Target, the Clp protease ClpP from Lactobacillus: MVTIPMNGEVIPSDYADVYDYLGYESINPKAVKQALNEANGSDVELEINSPGGYVDAGSEIYTALKEYPGKVTAKITGQACSAASWIALAADRVEMSPTAQMMIHSCLL

Starting design, a 70-residue minibinder: SNLYSYDITVIVRDEGGVQLGKLIVRLKDFPDPDSNKKKIRKAQKALRSLLKEMYGEKVKVTFEVEELSN

Folding the sequences together gives this model.
Amino acid sequence: MVTIPMNGEVIPSDYADVYDYLGYESINPKAVKQALNEANGSDVELEINSPGGYVDAGSEIYTALKEYPGKVTAKITGQACSAASWIALAADRVEMSPTAQMMIHSCLL
Amino acid sequence: SNLYSYDITVIVRDEGGVQLGKLIVRLKDFPDPDSNKKKIRKAQKALRSLLKEMYGEKVKVTFEVEELSN
């Protein structure tokens, strides 16, 4: 089983260099697709702690996860809000503990 | 000391009954069965709202809840 950490704001891939420079954790479609390619059909666990972010980036990640041939489990380690709740719901299984939160903030299109 | 876990099976269908999506949401290691019933209903309400945002307001969302054995 391969673990993919998903911490911080959901951003377009083009913003990743700026976020890295500023020291902010982020989630972007290019990095997720690369991690899925490296997992090569093995089962994956997403460890999600994210307030959300850009809807278009979240939608791109959602599609990549739905097309992934291995089993996807989303473990909410802190929060999955906004676009991150979309990402979590792309999984085959979502696991939550009592301290984790999945909040419905509108995913504005 | 006793901890309780639940699987909520979630199915999304269009108005014609065609399945659009399916997932299992696990609530793991919750401490109080009486308050857990309220938390399950809250989770179902949140899931319905979110899934209607994603798939459209006219979709039908159904739930089946199973308490897991330790």

The site combined an exposed strand with a largely hydrophobic patch beside it. The binder's second strand paired with the target through backbone hydrogen bonds from I24, R26 and K28 to target D92, V94 and M96. Binder D7 and K28 formed salt bridges with target R93 and E95, respectively. The binder's helix laid L50, L51 and M54 against target L89, with M54 also reaching Y62 and W86.

All structures and outcomes here were computed, and no experiment backs them. Each variant was made from the best design so far, called the template.

## Variant 1: I24Y/K28A/L50E

Besides pairing with the target strand, binder I24 rested against target R93 and K28 was salt-bridged to E95. In the helix, L50 lay on target L89. The combination was predicted to be deleterious.

Y24 and A28 kept their backbone bonds, although the salt bridge went, and E50 only grazed target S85, W86 and L89. A carboxylate is costly to shield from water, so placing one by a hydrophobic patch was a plausible cause, but the mutations were not separated.

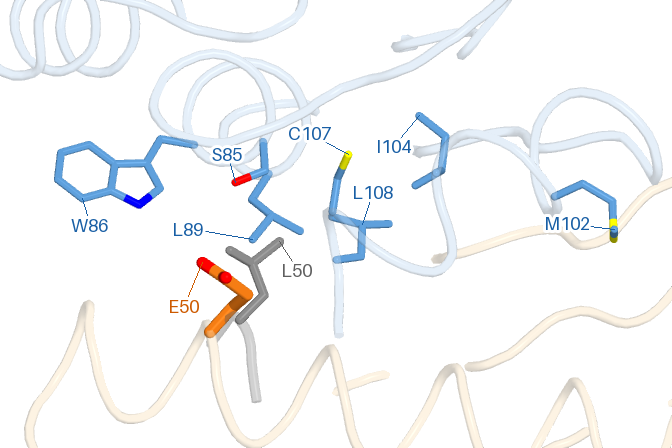
L50E near target S85, W86 and L89, with the old side chain gray, the new one orange and target residues blue. Only one of the repeated predictions is pictured each time, with dashes for its possible hydrogen bonds; the description keeps to bonds found in a majority of the models.

## Variant 2: V25I/L27V/L50R

On the binder strand, V25 brushed target V94 and L27 sat against M96, while helix residue L50 contacted target L89. This variant was a far poorer predicted binder.

It yielded no reliable bound structure, so there were no new contacts to read. A long, charged arginine may have suited the patch badly, though the strand mutations could also have contributed.

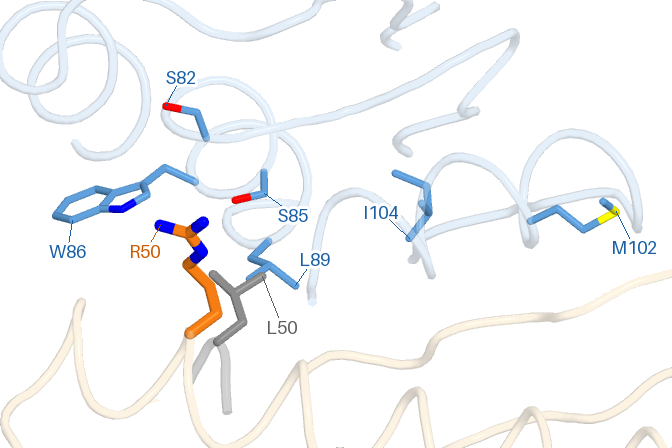
L50R with target S85, W86, L89 and M102.

## Variant 3: L50I

Here only the helix leucine lying on target L89 was changed. The mutation was expected to enhance affinity, and the variant became the template.

I50 kept L89 and added target M102, while binder L47 also settled against L89. Isoleucine is the same size as leucine but branches closer to the backbone, so the gain probably came from a better-fitting hydrophobic shape.

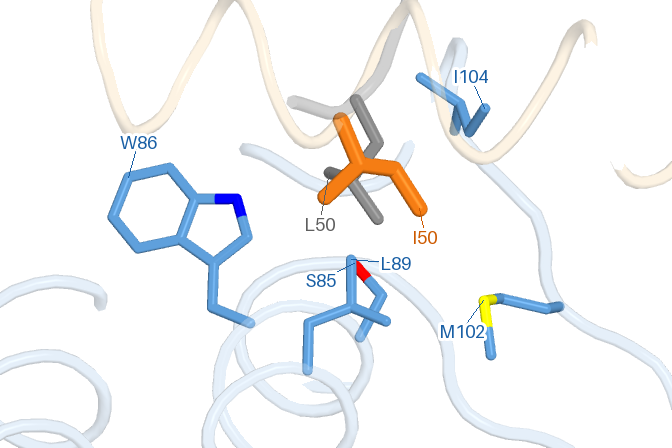
L50I among target W86, L89 and M102.

## Variant 4: I24T/K28P/F30M

Binder I24 and K28 both paired with the target strand, K28 also leaning on E95, and loop residue F30 covered target S97 and P98. Together, the mutations were predicted to be strongly deleterious.

T24 stayed paired. P28 shifted to contact target M96 and hydrogen-bond through its backbone to Q101, and M30 merely skimmed Q101. Losing the aromatic cover over P98 may have mattered, as may the smaller, more polar side chain at 24.

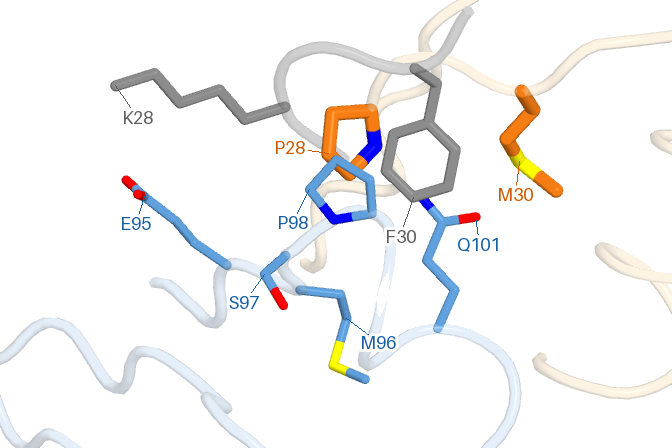
K28P and F30M beside target E95, M96, S97, P98 and Q101.

## Variant 5: I24D/L27I

Both positions were on the binder strand, where I24 bonded to the backbone of target D92 and V94 and L27 rested on M96. The pair was expected to reduce affinity sharply.

D24 kept the backbone bonds, but I27 made only glancing contact with target M96 and Q101. Binder R26 gained contact with R93, while K28 left E95 and F30 left S97. Aspartate favors strands poorly and sat near the acidic target D92, so it and the looser packing at 27 were both suspects.

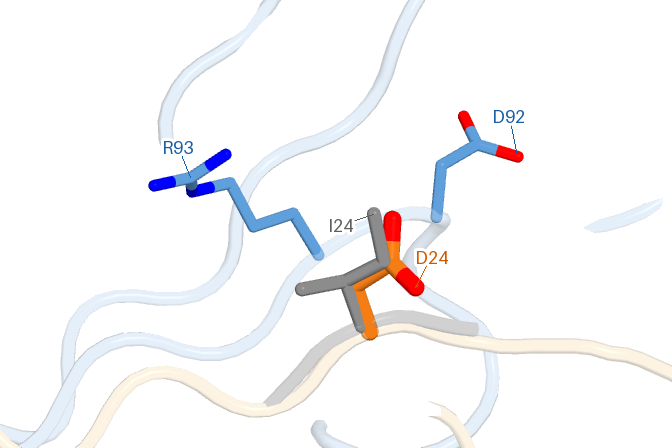
I24D next to target D92 and R93.

## Variant 6: K28F/D29N/A46V

Binder K28 lay against target E95 and paired with M96, loop residue D29 hardly reached P98, and helix residue A46 touched I104. The result was a poorer predicted binder.

F28 stayed paired and contacted both E95 and M96, and N29 remained marginal. V46 lost I104 and only brushed target M102. Valine may have fitted less well there than alanine, but no mutation could be singled out.

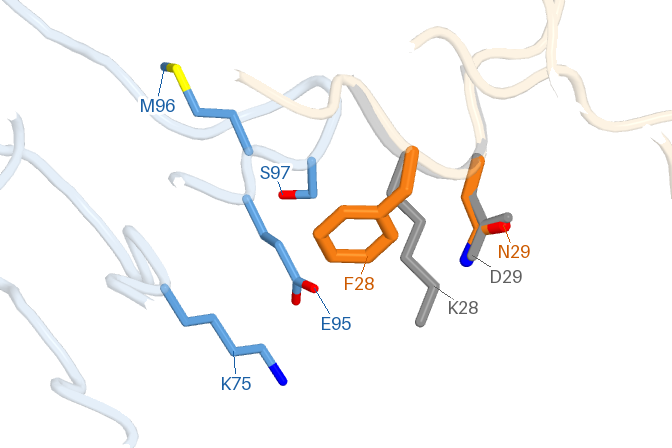
K28F and D29N near target E95, M96 and S97.

## Variant 7: D29E/E53K

These acidic binder residues were peripheral, with D29 just reaching target P98 and helix residue E53 just reaching W86. Changing them was predicted to be highly deleterious.

E29 still grazed P98, and K53 had no stable partner. The contacts did not explain so large a drop, although the charge reversal was the more drastic chemical change.

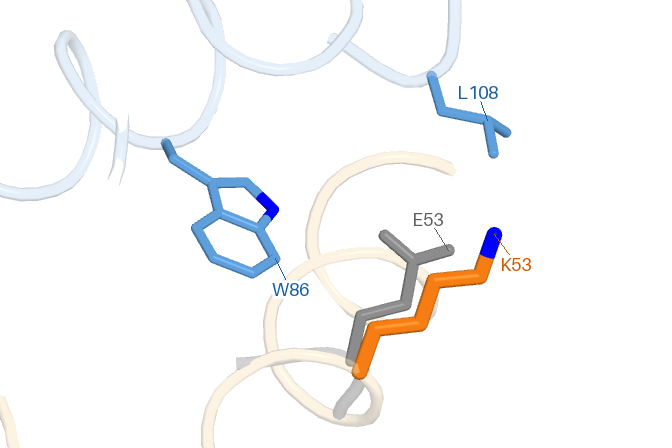
E53K with target W86 and L108.

## Variant 8: R26Y/A43L/S49L

Binder R26 paired with target V94 and M96 and had started out close to the like-charged R93. In the helix, A43 made no lasting contact and S49 touched target I104. This set was predicted to be beneficial and was carried forward.

Y26 kept the pairing and lay against target R93 and E95, L43 reached M96, and L49 only skimmed I104. Binder V25 moved from V94 to M96, P31 met P98, and E53 met I104. Relieving charge repulsion and enclosing M96 in nonpolar side chains both seemed likely to help, though their shares were unknown.

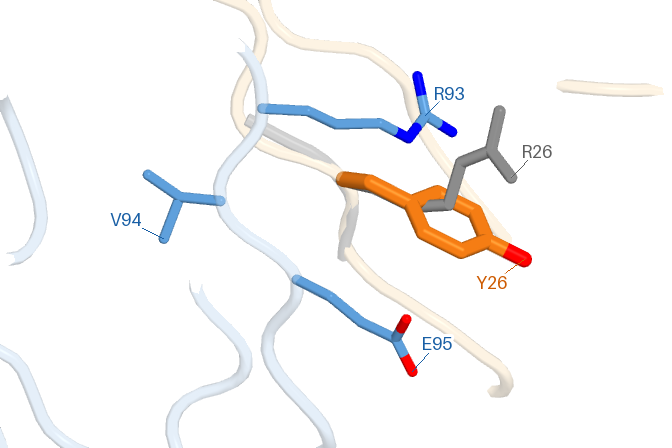
R26Y across from target R93, V94 and E95.

## Variant 9: K28P

In the new template, binder K28 packed against target E95, formed a salt bridge with it and paired with M96. Proline here was predicted to be neutral, so the template stayed.

P28, which has neither a charge nor a backbone NH, lost the salt bridge and the pairing but still touched E95. Binder I24 picked up R93. This end of the strand was apparently forgiving, which suggested that the other mutations in variant 4 had driven its decline.

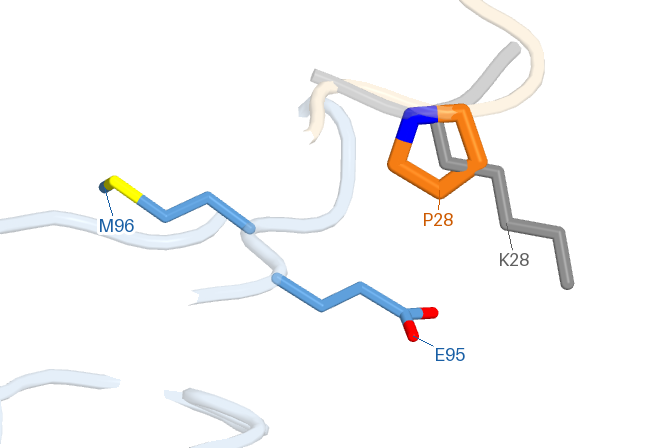
K28P beside target E95 and M96.

## Variant 10: L23N/M54I

Binder L23 met target L89 from the strand, and M54 spanned Y62, W86 and L89 from the helix. The double mutant was a better predicted binder and took over as the template.

N23 still touched L89 and now hydrogen-bonded to the backbone of target L89 and A91. I54 retained the methionine's partners, although binder Y55 lost its hydrogen bond to Y62. The amide may have satisfied exposed backbone groups, and the less flexible isoleucine may have been cheaper to fix in place. Either could have supplied the gain.

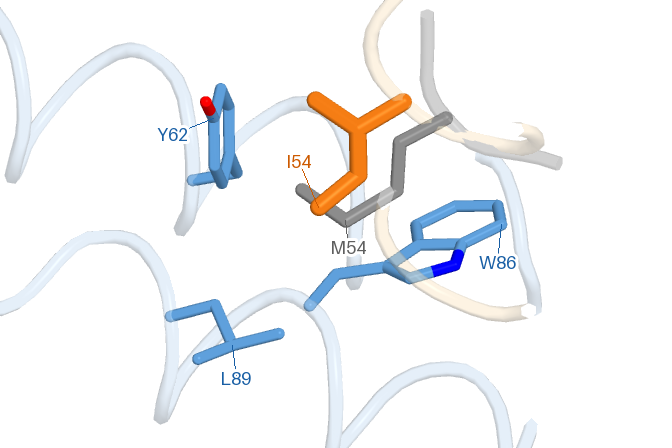
M54I against target Y62, W86 and L89.

## Variant 11: K22R

Binder K22, on the strand, made only faint contact with target D92. The swap was expected to leave affinity about unchanged and was not kept.

R22 found no consistent partner, so exchanging one basic residue for another at the fringe presumably altered little.

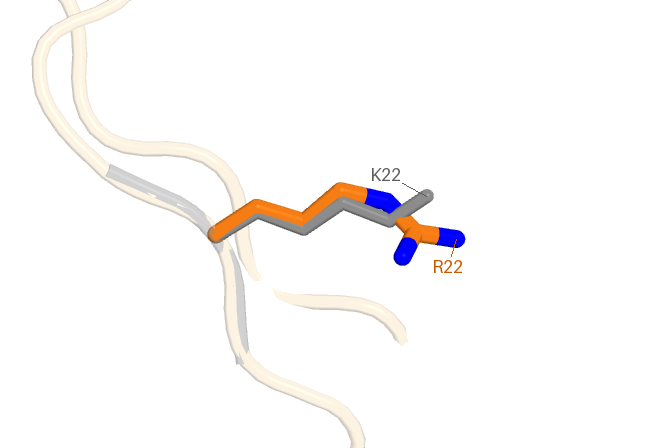
K22R, with no target residue near enough to draw.

## Variant 12: I24T/L47Y/I54A

Binder I24 paired with target D92 and V94, L47 lay on L89, and I54 covered Y62, W86 and L89. These mutations were expected to reduce affinity greatly.

T24 and Y47 kept their partners, but A54 had no dependable contact. Binder A46 and I50 gained I104 and W86, respectively, while N23 lost its bond to L89, V25 left M96 and K28 left E95. Alanine was probably too short to fill the space at 54, though the other mutations may have added to the loss.

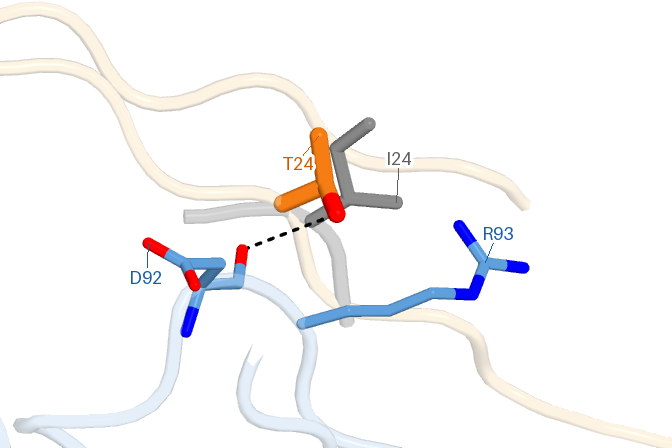
I24T near target D92 and R93.

## Variant 13: K28A/F30L/I50E

Binder K28 contacted target E95 and paired with M96, and F30 covered S97 and P98. I50 was by now nestled among target S85, L89, M102, M103 and I104. The variant was a much poorer predicted binder.

E50 traded that packing for hydrogen bonds to S85 and W86. A28 kept only its pairing, L30 touched P98 and Q101, and binder V25, P31 and E53 lost contacts. As in variants 1 and 2, a charge at 50 accompanied a decline, suggesting that polar bonds could not replace the hydrophobic fit, although it was never tested alone.

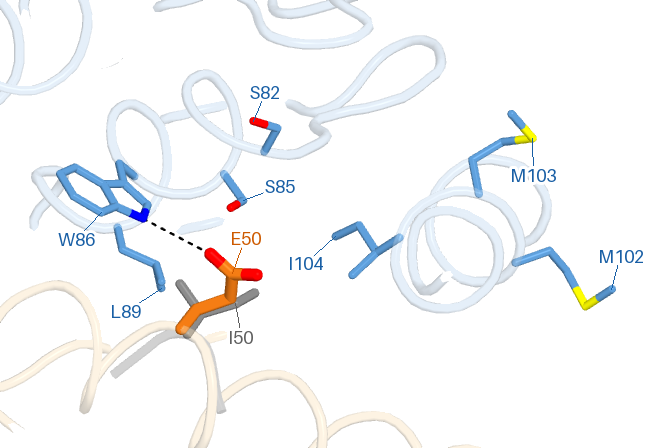
I50E surrounded by target S85, W86, L89, M102, M103 and I104.

## Variant 14: N23F/I24M

Binder N23 hydrogen-bonded to the backbone of target L89 and A91, and its neighbor I24 paired with D92 and V94. Replacing both was predicted to be deleterious.

F23 rested on L89 and D92, but its ring could not make the amide's hydrogen bonds, a likely cost. M24 stayed paired, while binder V25 and K28 slipped off M96 and E95, respectively.

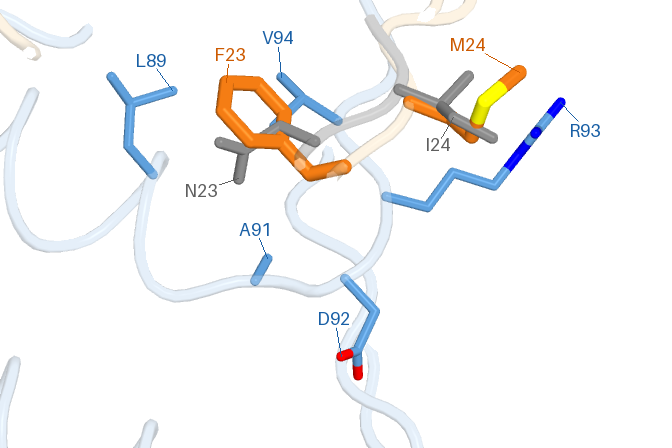
N23F and I24M along target L89, A91, D92, R93 and V94.

## Variant 15: I24V/V25Q

Binder I24 held the backbone of target D92 and V94, and V25 sat against M96. The change was expected to reduce affinity.

V24 remained paired and touched R93, while Q25 moved to V94. Binder Y55 regained its bond to Y62, but L27 lost M96 and N23 lost its bond to L89. A polar glutamine plausibly disturbed the nonpolar cluster around M96, though valine at 24 could not be cleared.

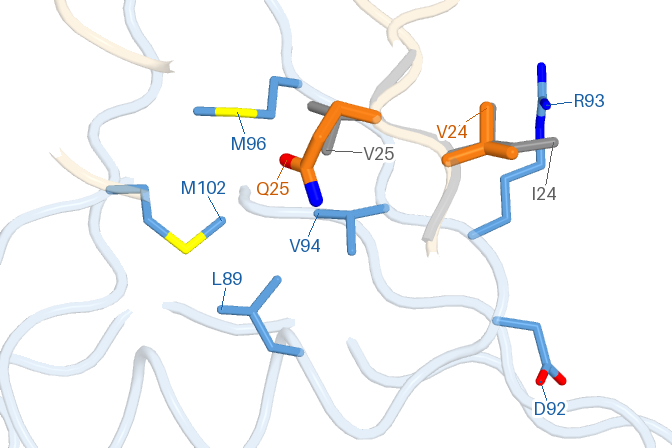
I24V and V25Q with target R93, V94 and M96.

## Variant 16: N23H

Binder N23 touched target L89 and bonded to the backbone of both L89 and A91. Histidine in its place gave a poorer predicted binder.

H23 preserved both interactions with L89 but lost the bond to A91. Since nothing else was mutated, this suggested that the compact amide matched these backbone groups better than a bulkier ring did.

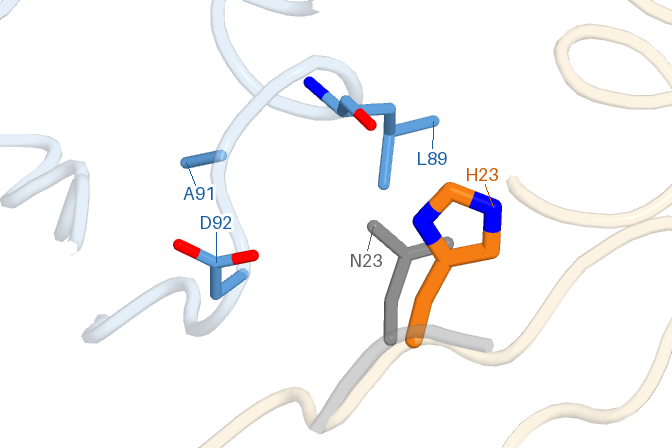
N23H near target L89, A91 and D92.

## Variant 17: E53S/I54E

In the binder helix, E53 hydrogen-bonded to target W86 and touched I104, while I54 lay on Y62, W86 and L89. The pair was predicted to be severely deleterious.

S53 kept the hydrogen bond but lost I104. E54 touched and hydrogen-bonded to Y62, giving up W86 and L89. Binder V25 and L47 gained V94 and M102, respectively. As with alanine at 54, uncovering the hydrophobic patch was the likeliest problem, although the shorter residue at 53 may have contributed.

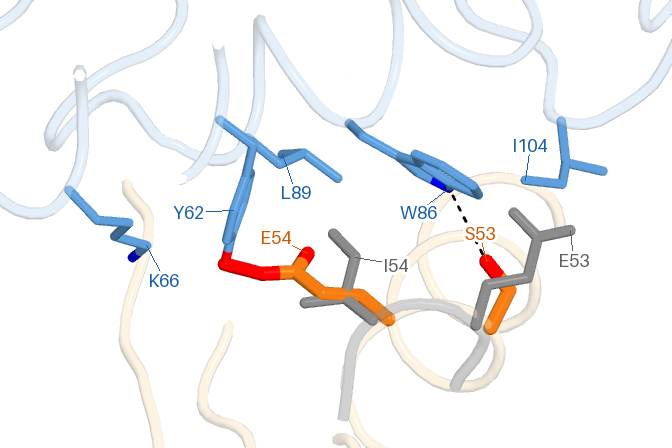
I54E and E53S facing target Y62, W86, L89 and I104.

## Variant 18: I24F/D29N

Binder I24 paired with target D92 and V94, and D29 lay at the edge of P98. These mutations were expected to reduce affinity.

Both new residues kept the old contacts, so any effect seemed indirect. Binder V25 moved from M96 to V94, K28 left E95, and L47 took up M102 as I50 lost it. The larger ring may have nudged the strand, but the contacts offered no clear cause.

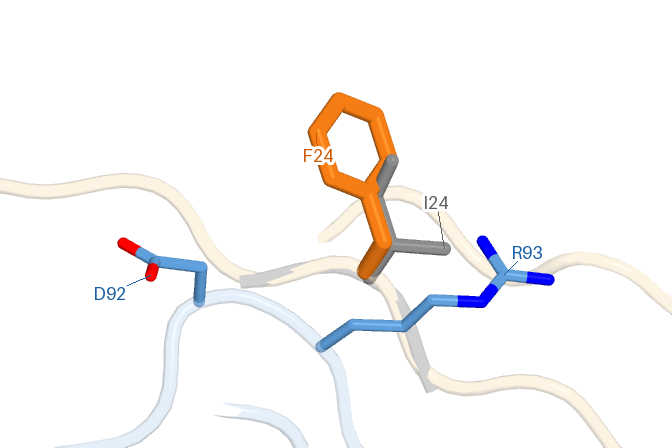
I24F beside target D92 and R93.

## What the predictions favor

The best design was variant 10, which carried L23N/R26Y/A43L/S49L/L50I/M54I. It was a far better predicted binder than the start, with a confidently modelled interface.

Final sequence: SNLYSYDITVIVRDEGGVQLGKNIVYLKDFPDPDSNKKKIRKLQKALRLILKEIYGEKVKVTFEVEELSN

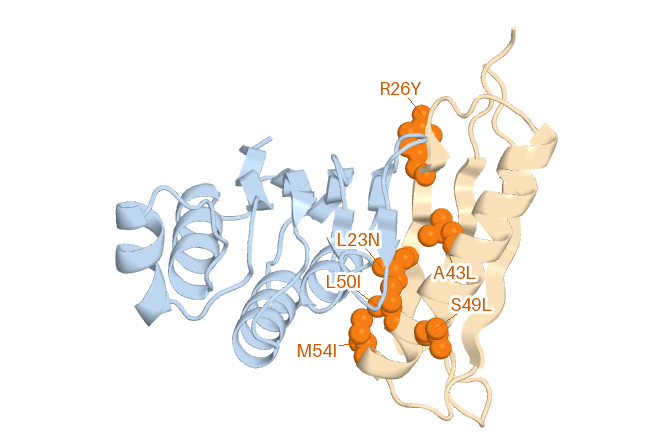
The final complex, with the target pale blue, the binder pale orange and the side chains that differ from the start as orange spheres.

The predictions favor a binder strand that pairs with target D92, V94 and M96 through positions 24 and 26. Asparagine suits 23, where it can bond to the backbone of target L89 and A91, and tyrosine at 26 lies well against R93 and E95, with binder D7 balancing the charge of R93. Nonpolar residues at 25, 27 and 43 enclose target M96, and F30 and P31 cover P98. Positions 22 and 28 tolerated the single mutations tried.

On the helix, the predictions favor branched hydrophobic side chains around target L89: leucines at 47 and 51, isoleucine at 50 reaching M102, and isoleucine at 54 covering Y62 and W86. Glutamate at 53 adds a hydrogen bond to W86.

They disfavor charges at 50 or 54, alanine at 54, rings at 23, and replacing I24 or E53. Except for histidine at 23, those warnings came from combined mutations and are therefore less certain. Throughout, new hydrogen bonds did not appear to make up for lost hydrophobic packing on this patch.